# Editing a minibinder against adenosylcobinamide kinase

A tryptophan in a loop is the most distinctive residue at this site on adenosylcobinamide kinase. From there the surface runs across helices bearing leucine, methionine and phenylalanine to polar loops and a scattering of charged side chains.

Target sequence: MDNKPLVLITGGARSGKSTFAEEILKELEGKVLYIATAEAYDDEMRDRIKKHRERRATNWITHEGYEKLYDVIGAYQNQVDAILLDCITLLITNLMLKQELNWECITPEEISSIEASVFEEIVRLVNVCKKAPVKTVLVTNEVGLGIVPHNKLARAFRDIAGRINQYLAKEGNEVYFVVSGIPWKLK

The binder has 64 residues in three helices, with the first and third facing the target.

Starting sequence: SRRRRIRQLKSIAEFLIAILEQFDDDDIRDALTSLARRVETSDDEEELERAVARLYRRLYERAR

In silico complex, binder last:
Amino acid sequence: MDNKPLVLITGGARSGKSTFAEEILKELEGKVLYIATAEAYDDEMRDRIKKHRERRATNWITHEGYEKLYDVIGAYQNQVDAILLDCITLLITNLMLKQELNWECITPEEISSIEASVFEEIVRLVNVCKKAPVKTVLVTNEVGLGIVPHNKLARAFRDIAGRINQYLAKEGNEVYFVVSGIPWKLK
Amino acid sequence: SRRRRIRQLKSIAEFLIAILEQFDDDDIRDALTSLARRVETSDDEEELERAVARLYRRLYERAR
């Protein structure tokens, strides 16, 4: 039995990765569950999210949130033809911020605990995606190609996001790196 | 309390600034440096809330 593909799309800022993800799924000409992981901190952000939603295909179902996405996928997996999660970077960001820690004074122990907590959510998400009867596309950001930051917290985020992206790539059936609007299939 | 909220907002802003530095965004580097100084010295809850919102919005635009 062939598994439904789990697709990871990565790239840098302004690479065209979200556009590529949407184009892949538009070609299916079916209903998509679009998971927008951003959180609106003010009315301007809420308006931006709304405008991006309005540019998407009208038959796509939008879920805005970052918590317990494995339950969201479970609820919709038999009602849609594909799933798009945009994006893993904001998912990680929001899961970390949910901890409400003193980020300026974060300790190595707290970093390890946060990573374990975030990883648990990601593993559960991947497990449900792999069981889903439809293709799932995850959009993330490449964080390892730049200069290593001096800031302790920036290094922690880079390392955590990098390890999660490695896990996603390992578990994924297809991996694309998008650069200058051009997708390069790595796996 | 207001003091707890201010500490939380500063902490969130510091986290967001650190993440934004990962995206190698030269057009906002000077703005990030200036904002970091404002965040460090501010006692104004509303200013800090606006700073957090601006930082998150920039991250949203860079991450997609």
């Amino acid at each position: 039995m062939d598994n439904k593909p789990l697709v990871l799309i990565t790239g840098g800022a302004r690479s065209g990765k979200s556009t590529f993800a949407e184009e892949i799924l538009k070609e299916l000409e079916g209903k998509v569950l679009y998971i927008a992981t951003a959180e609106a901190y003010d009315d301007e952000m809420r308006d931006r999210i709304k405008k991006h939603r309005e540019r998407r295909a009208t038959n796509w179902i939008t879920h805005e949130g970052y918590e317990k996405l494995y339950d969201v996928i479970g609820a919709y997996q038999n009602q849609v033809d594909a799933i798009l999660l945009d994006c893993i970077t904001l998912l990680i960001t929001n899961l970390m911020l949910k901890q409400e820690l003193n980020w300026e004074c974060i300790t190595p122990e707290e970093i390890s605990s946060i990573e374990a907590s975030v990883f648990e959510e990601i593993v559960r998400l991947v497990n449900v995606c792999k069981k889903a009867p439809v293709k799932t596309v995850l959009v993330t950001n490449e964080v390892g190609l730049g200069i290593v930051p001096h800031n302790k917290l920036a290094r922690a985020f880079r390392d955590i996001a990098g390890r999660i992206n490695q896990y996603l790539a390992k578990e994924g059936n297809e991996v694309y790196f998008v650069v200058s609007g051009i997708p390069w299939k790595l796996k | 309390s207001r003091r707890r909220r201010i500490r939380q907002l500063k902490s969130i802003a510091e986290f967001l600034i650190a993440i934004l530095e990962q995206f190698d965004d030269d057009d906002i580097r000077d703005a990030l440096t200036s904002l970091a100084r404002r965040v460090e010295t501010s006692d104004d809850e509303e200013e800090l809330e606006r700073a957090v919102a601006r930082l998150y919005r920039r991250l949203y635009e860079r991450a997609r």

All structures and binding effects here come from computation, and none has been measured. Each variant is made from the best design so far, the incumbent, and is compared with it.

## E14Y

Carrying E14Y, the binder is predicted to engage the target more strongly than the starting design does. The glutamate, on helix 1, only grazes target L153. Tyrosine lies against target W103, E104 and L153 and hydrogen-bonds to N151. The ring probably helps by covering nonpolar surface that suits a carboxylate poorly, even though binder I19 and R64 give up contacts with target T93 and S18, respectively. This variant becomes the incumbent.

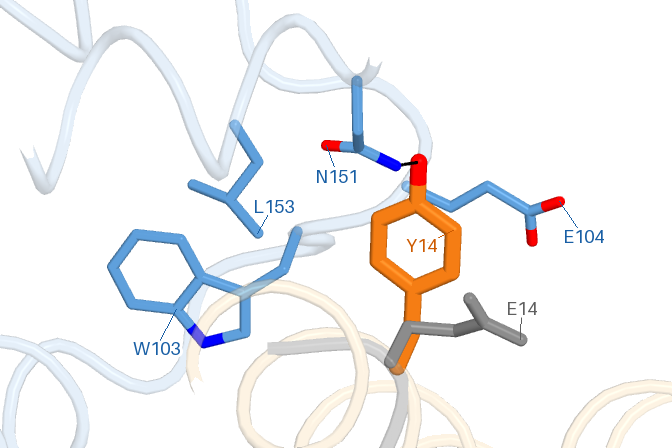
E14Y, with the old side chain in gray, the new one in orange and target W103, E104, N151 and L153 in blue. Each close-up shows one of several predicted models, with close polar atoms joined by dashes; some don't hold up in repeat predictions, and the text doesn't count them.

## I12M, T33H, A63V and R64Q

I12M, T33H, A63V and R64Q together improve predicted binding over the incumbent. On helix 1, M12 keeps target L97 and also reaches Y41. Near the end of helix 3, V63 adds target T89 and N141 to the alanine's packing against L90, with its backbone hydrogen bonds intact. Position 33, on helix 2, has no lasting contact before or after.

The binder's terminal Q64 keeps a backbone hydrogen bond to target K17, but loses the arginine's salt bridges to E22 and D86 and hydrogen bonds to Y34 and H52. The edit also removes a positive charge near target R56. Fuller packing may outweigh the losses, though no single edit can take the credit. All four are carried forward.

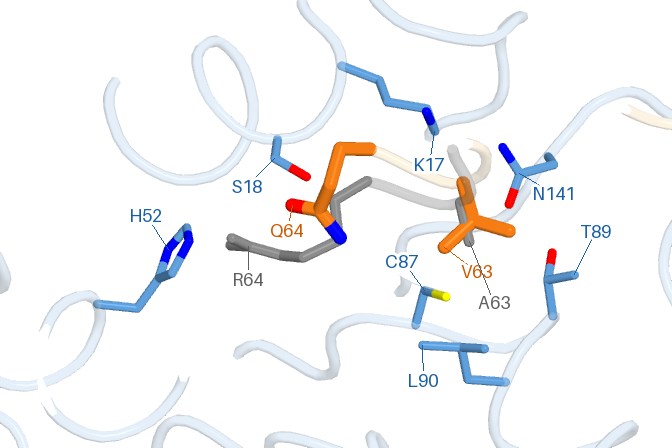
A63V and R64Q among target K17, H52, T89, L90 and N141.

## Y60F

With Y60F, the modelled association seems to hold. Either ring on helix 3 rests against target A38 and M45, and phenylalanine also meets H52. The hydroxyl appears dispensable here, but removing it brings no clear gain and the incumbent stays.

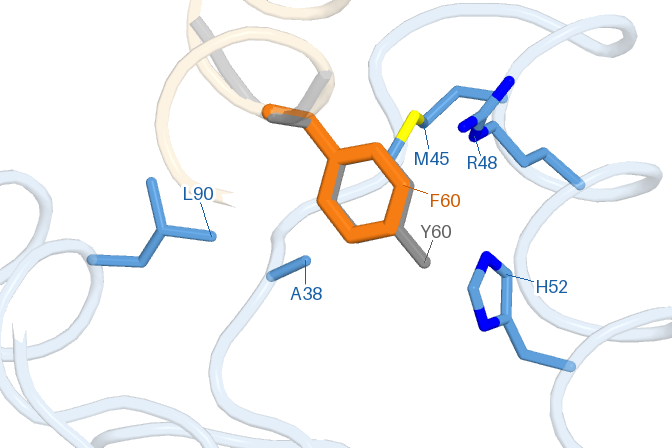
Y60F beside target A38, M45 and H52.

## S11E

Carrying S11E, the binder matches the incumbent in predicted strength. The serine, on helix 1, hydrogen-bonds to the backbone of target L101 and W103. Glutamate bonds to the backbone of W103 and E104 and touches N102, but brings its charge close to that of target E104. These changes may cancel, and the edit is not kept.

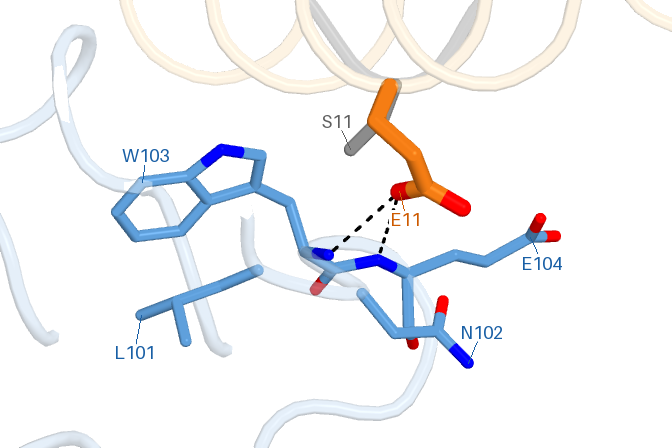
S11E at the target loop of L101, N102, W103 and E104.

## S11Q

S11Q leaves computed binding steady. Glutamine makes the same loop contacts as glutamate, with a hydrogen bond to target E104 in place of the like-charge approach. Since that brings no gain either, repulsion alone is unlikely to have held glutamate back. Serine stays.

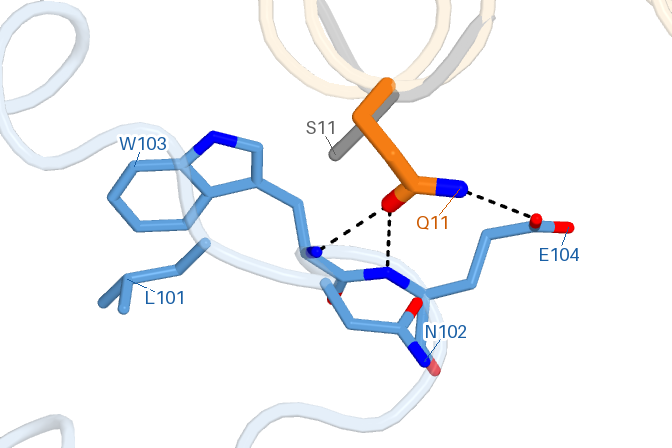
S11Q alongside target L101, N102, W103 and E104.

## L59K

With L59K, the predicted association deteriorates sharply. The leucine, on helix 3, sits against target L90 and T93. Lysine still meets L90 and hydrogen-bonds to T93 and N94, but these bonds probably cannot repay the cost of placing a charge in a largely nonpolar spot. Nearby, binder Y56 also loses its hold on target E39. The edit is dropped.

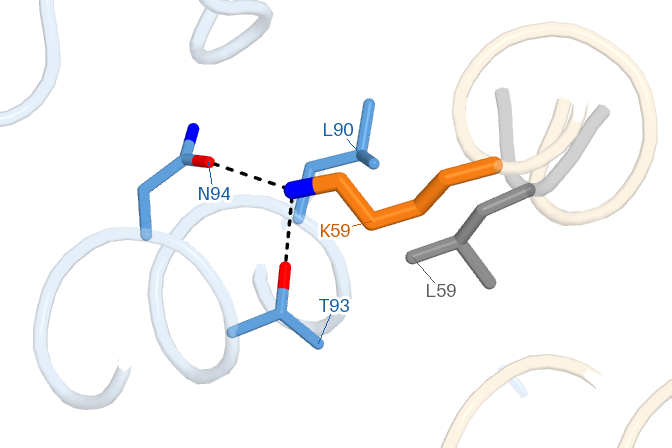
L59K against target L90, T93 and N94.

## A18N, I19Y, Y56A and V63N

Carrying A18N, I19Y, Y56A and V63N, the binder is predicted to interact far more weakly than the incumbent. It cannot be placed reliably on the target, so only the old contacts can be read. Binder A18 and I19 touch target L153 and F157, respectively, binder Y56 engages target E39, Y41 and N94, and binder V63 meets target T89, L90 and N141. Removing a large ring while making nonpolar contacts bulkier or more polar plausibly disrupts the fit of both helices. The blame cannot be divided, and none of the edits is kept.

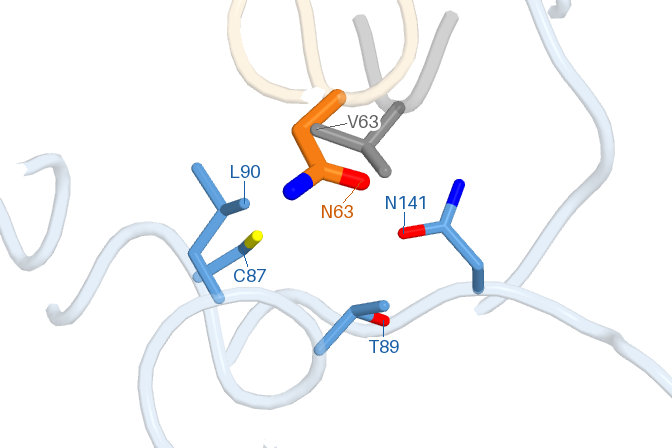
V63N, with the variant laid onto the earlier design's pose, near target C87, T89, L90 and N141.

## Y56Q

Y56Q weakens predicted binding relative to the incumbent. From helix 3, tyrosine lies against target E39, Y41 and N94 and hydrogen-bonds to the E39 backbone and to N94. Glutamine retains only the Y41 contact, and binder M12 and A53 lose touch with that same target residue. Though polar, glutamine is probably too short to reach the tyrosine's partners. The incumbent stands.

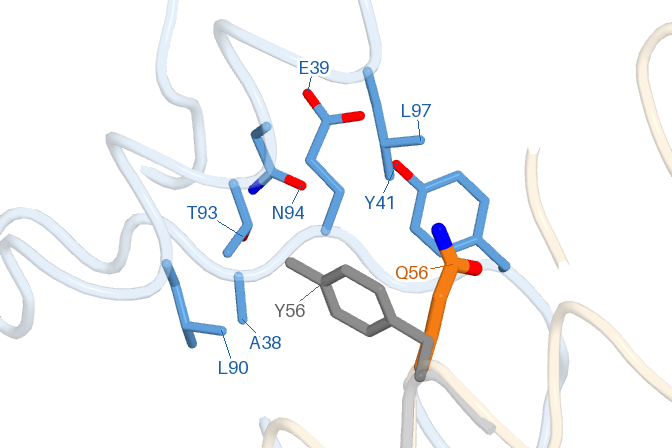
Y56Q among target E39, Y41, N94 and L97.

## M12Y, F15I, R57K and V63L

With M12Y, F15I, R57K and V63L, the modelled association falls off steeply. Binder Y12 keeps target L97 but loses Y41. Binder I15 keeps target W103 and L153 but no longer reaches M96 and L97. Binder K57 retains the salt bridge to target E44 and loses that to D42, while binder L63 has the same partners as valine. Thinner hydrophobic packing and reduced charge pairing could both contribute. The set is discarded.

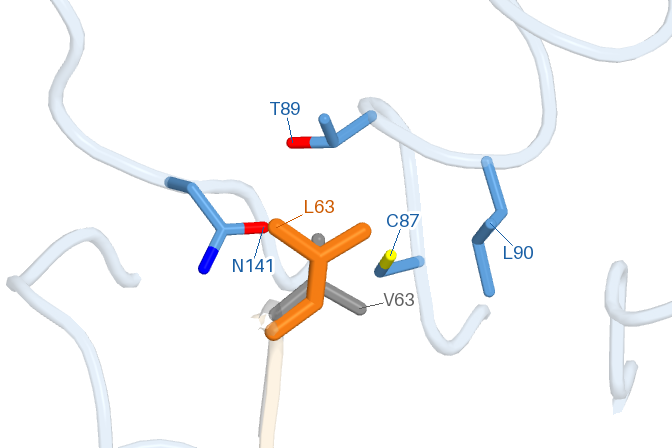
V63L near target C87, T89, L90 and N141.

## Y56F

Carrying Y56F, the binder forms a weaker predicted interaction than the incumbent. The ring still meets target Y41 and now touches L97, but the hydrogen bonds and packing with E39 and N94 are gone. Taken with Y56Q, this suggests that the position needs a polar group held at the far end of a ring. Tyrosine stays.

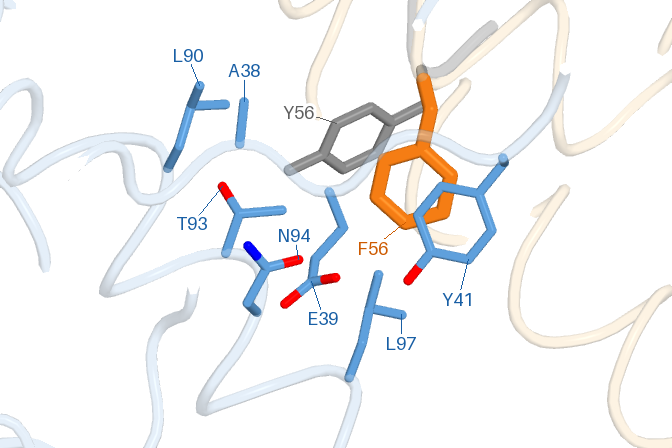
Y56F with target E39, Y41, N94 and L97.

## S11H

S11H holds predicted binding level. Histidine keeps the hydrogen bond to the backbone of target L101, loses that to W103, and leans on L101 and N102. This loop seems to accept several polar side chains about equally, and the incumbent is unchanged.

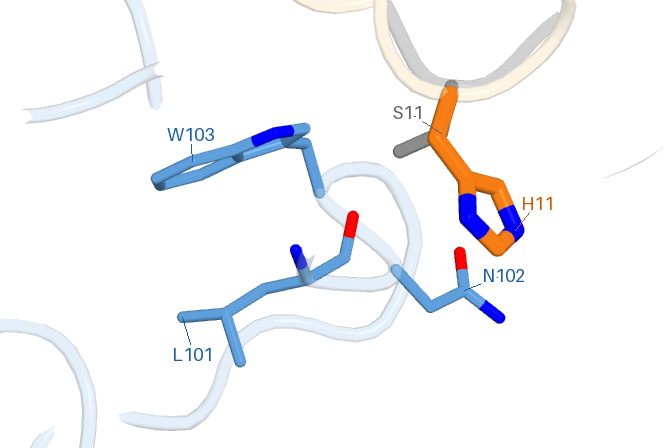
S11H next to target L101, N102 and W103.

## A18G

With A18G, the computed association appears to hold. Without its methyl against target L153, this helix 1 position only skims N151, L153 and A154. Binder Y14 loses its hydrogen bond to target N151 and binder F15 leaves target L153, while binder E21 settles against N151. The rearrangement seems to cost little overall, but alanine is retained.

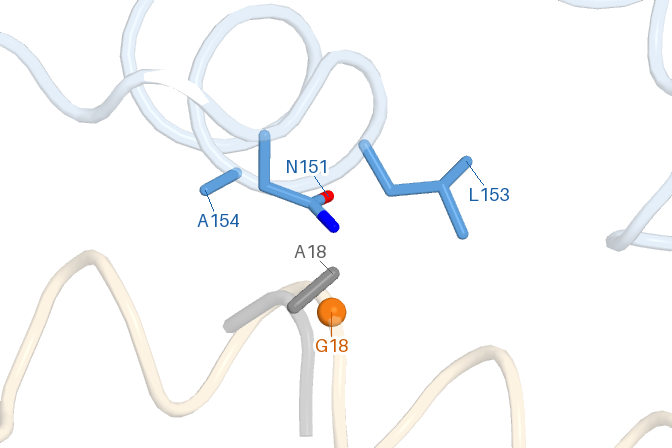
A18G facing target N151, L153 and A154.

## Y14W, A53P, L59F and E61T

Carrying Y14W, A53P, L59F and E61T, the binder is expected to bind more weakly than the incumbent. Binder W14 keeps target W103 and E104 but loses L153 and the N151 hydrogen bond. Binder P53 still touches target Y41 and D42, though proline may strain helix 3. Binder F59 adds target T89 and F157, and binder T61 trades a salt bridge to target R48 for a hydrogen bond. Lost packing, strain or crowding could each be responsible, and none of the edits is adopted.

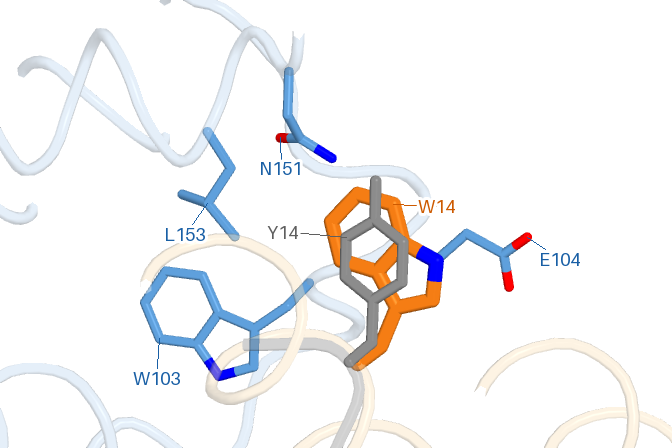
Y14W beside target W103, E104, N151 and L153.

## A18G, Q22A, E61D and R62Q

A18G, Q22A, E61D and R62Q together leave predicted binding steady. Binder G18 loosens its contact with target L153, as it does alone, and binder A22 touches target A154 in place of P149 and R158. On helix 3, D61 preserves the salt bridge to target R48, while position 62 only brushes target A13 and N141 either way. These positions look tolerant, at least in combination. The incumbent remains.

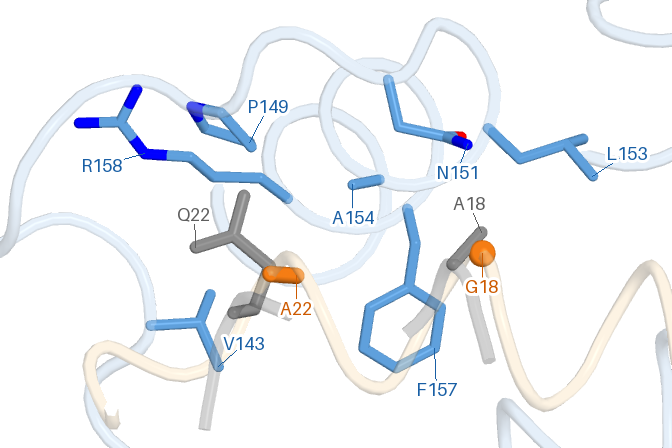
Q22A and A18G near target P149, L153, A154 and R158.

## Y14I, F23Y, R62K and Q64V

With Y14I, F23Y, R62K and Q64V, the modelled association seems to deteriorate. Binder I14 keeps only target E104, and binder Y23 loses the phenylalanine's close fit against target V143 and F157. Binder K62 stays peripheral. At the terminus, V64 touches target L90 and moves its backbone hydrogen bond from K17 to S18, and binder V63 also lets go of K17. Poorer aromatic packing on helix 1 is a plausible cause, although it is not isolated. The edits are dropped.

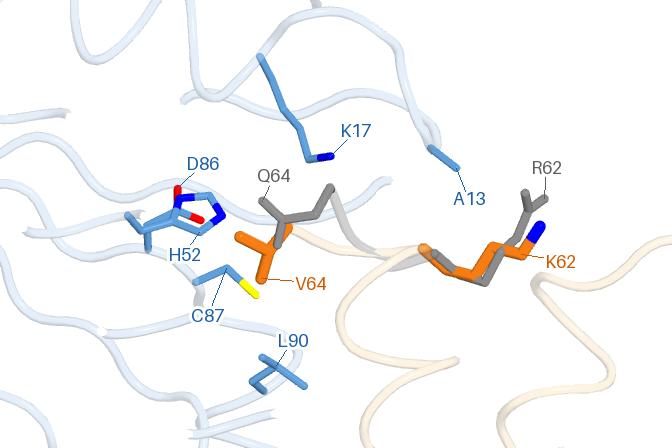
Q64V and R62K among target A13, K17, H52, D86 and L90.

## E21D

Carrying E21D, the binder equals the incumbent in computed strength. This helix 1 residue sits at the rim, where glutamate grazes target N151 and aspartate grazes P149. There is apparently little to gain or lose, and glutamate stays.

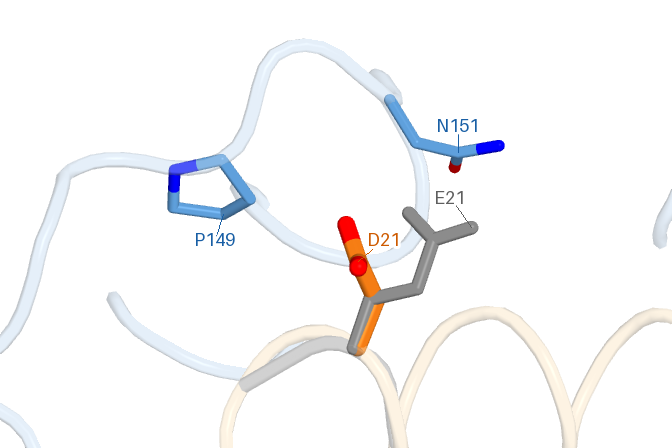
E21D near target P149 and N151.

## E61F

E61F leaves predicted binding about where it is. The salt bridge from helix 3 to target R48 disappears, and phenylalanine makes only glancing contact with target R14. The bridge therefore seems to contribute little, as is common for ion pairs exposed to water. The edit is not carried forward.

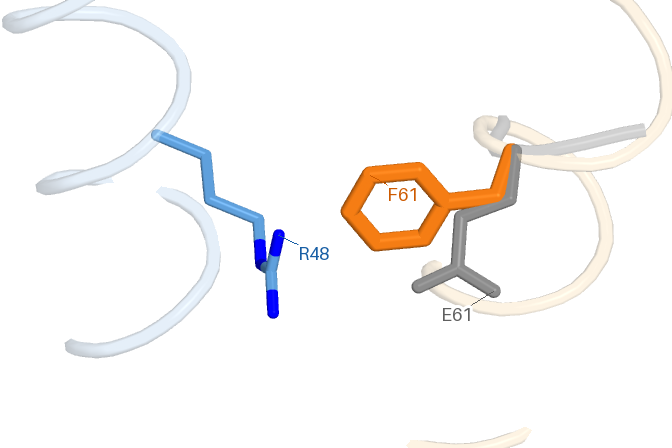
E61F beside target R48.

## V63L

With V63L alone, the predicted association seems to hold. Leucine keeps the backbone hydrogen bonds to target K17 and N141 and the packing against T89, L90 and N141, although binder Q22 and L59 lose target R158 and T93, respectively. The steep loss in the earlier variant containing V63L thus probably comes from its other edits or from their combination. Valine stays.

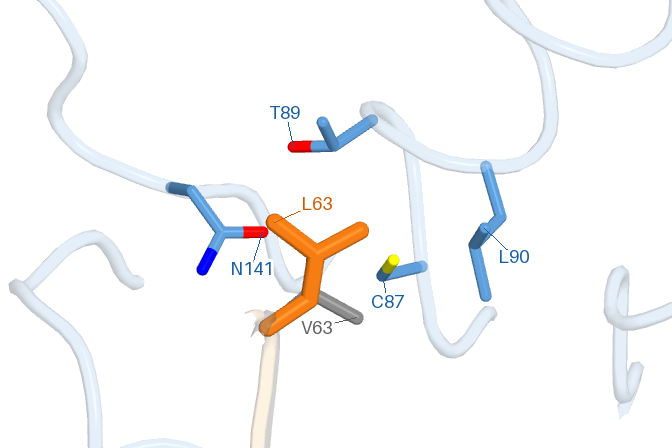
V63L against target C87, T89, L90 and N141.

## The final design

The best design carries I12M, E14Y, T33H, A63V and R64Q. It is predicted to bind far better than the start, and its interface is modelled with confidence.

Final sequence: SRRRRIRQLKSMAYFLIAILEQFDDDDIRDALHSLARRVETSDDEEELERAVARLYRRLYERVQ

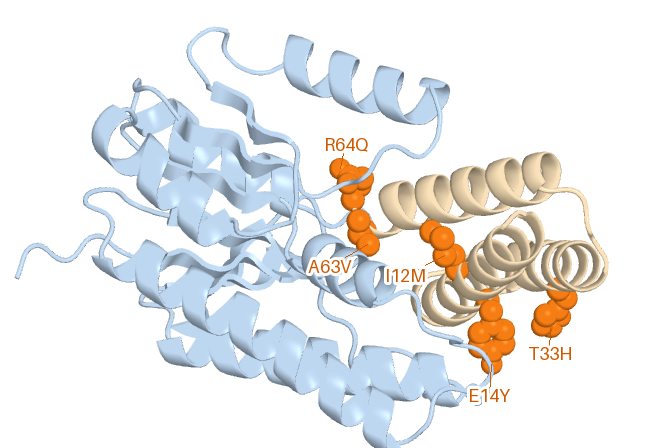
The final complex, with the target in pale blue, the binder in pale orange and the side chains that differ from the start as orange spheres.

## What this target wants from a binder

The predictions most clearly favor three binder residues. Tyrosine at 14 covers target W103 and L153. Tyrosine at 56 lies against target Y41 while linking the E39 backbone to N94, a job neither phenylalanine nor glutamine does. Leucine at 59 gives target L90 and T93 a nonpolar partner.

On the weaker evidence of grouped edits, the predictions also favor a binder with methionine at 12, phenylalanine at 15 and 23, and arginine at 57 facing target D42 and E44. Binder position 63 takes valine or leucine, and 60 takes tyrosine or phenylalanine. Positions 11, 18, 21 and 61 tolerate the single edits tried without benefiting from them.

The changes to avoid are a lysine at 59, loss of the ring or hydroxyl at 56 and, less certainly, trading the aromatic side chains of helix 1 for smaller ones.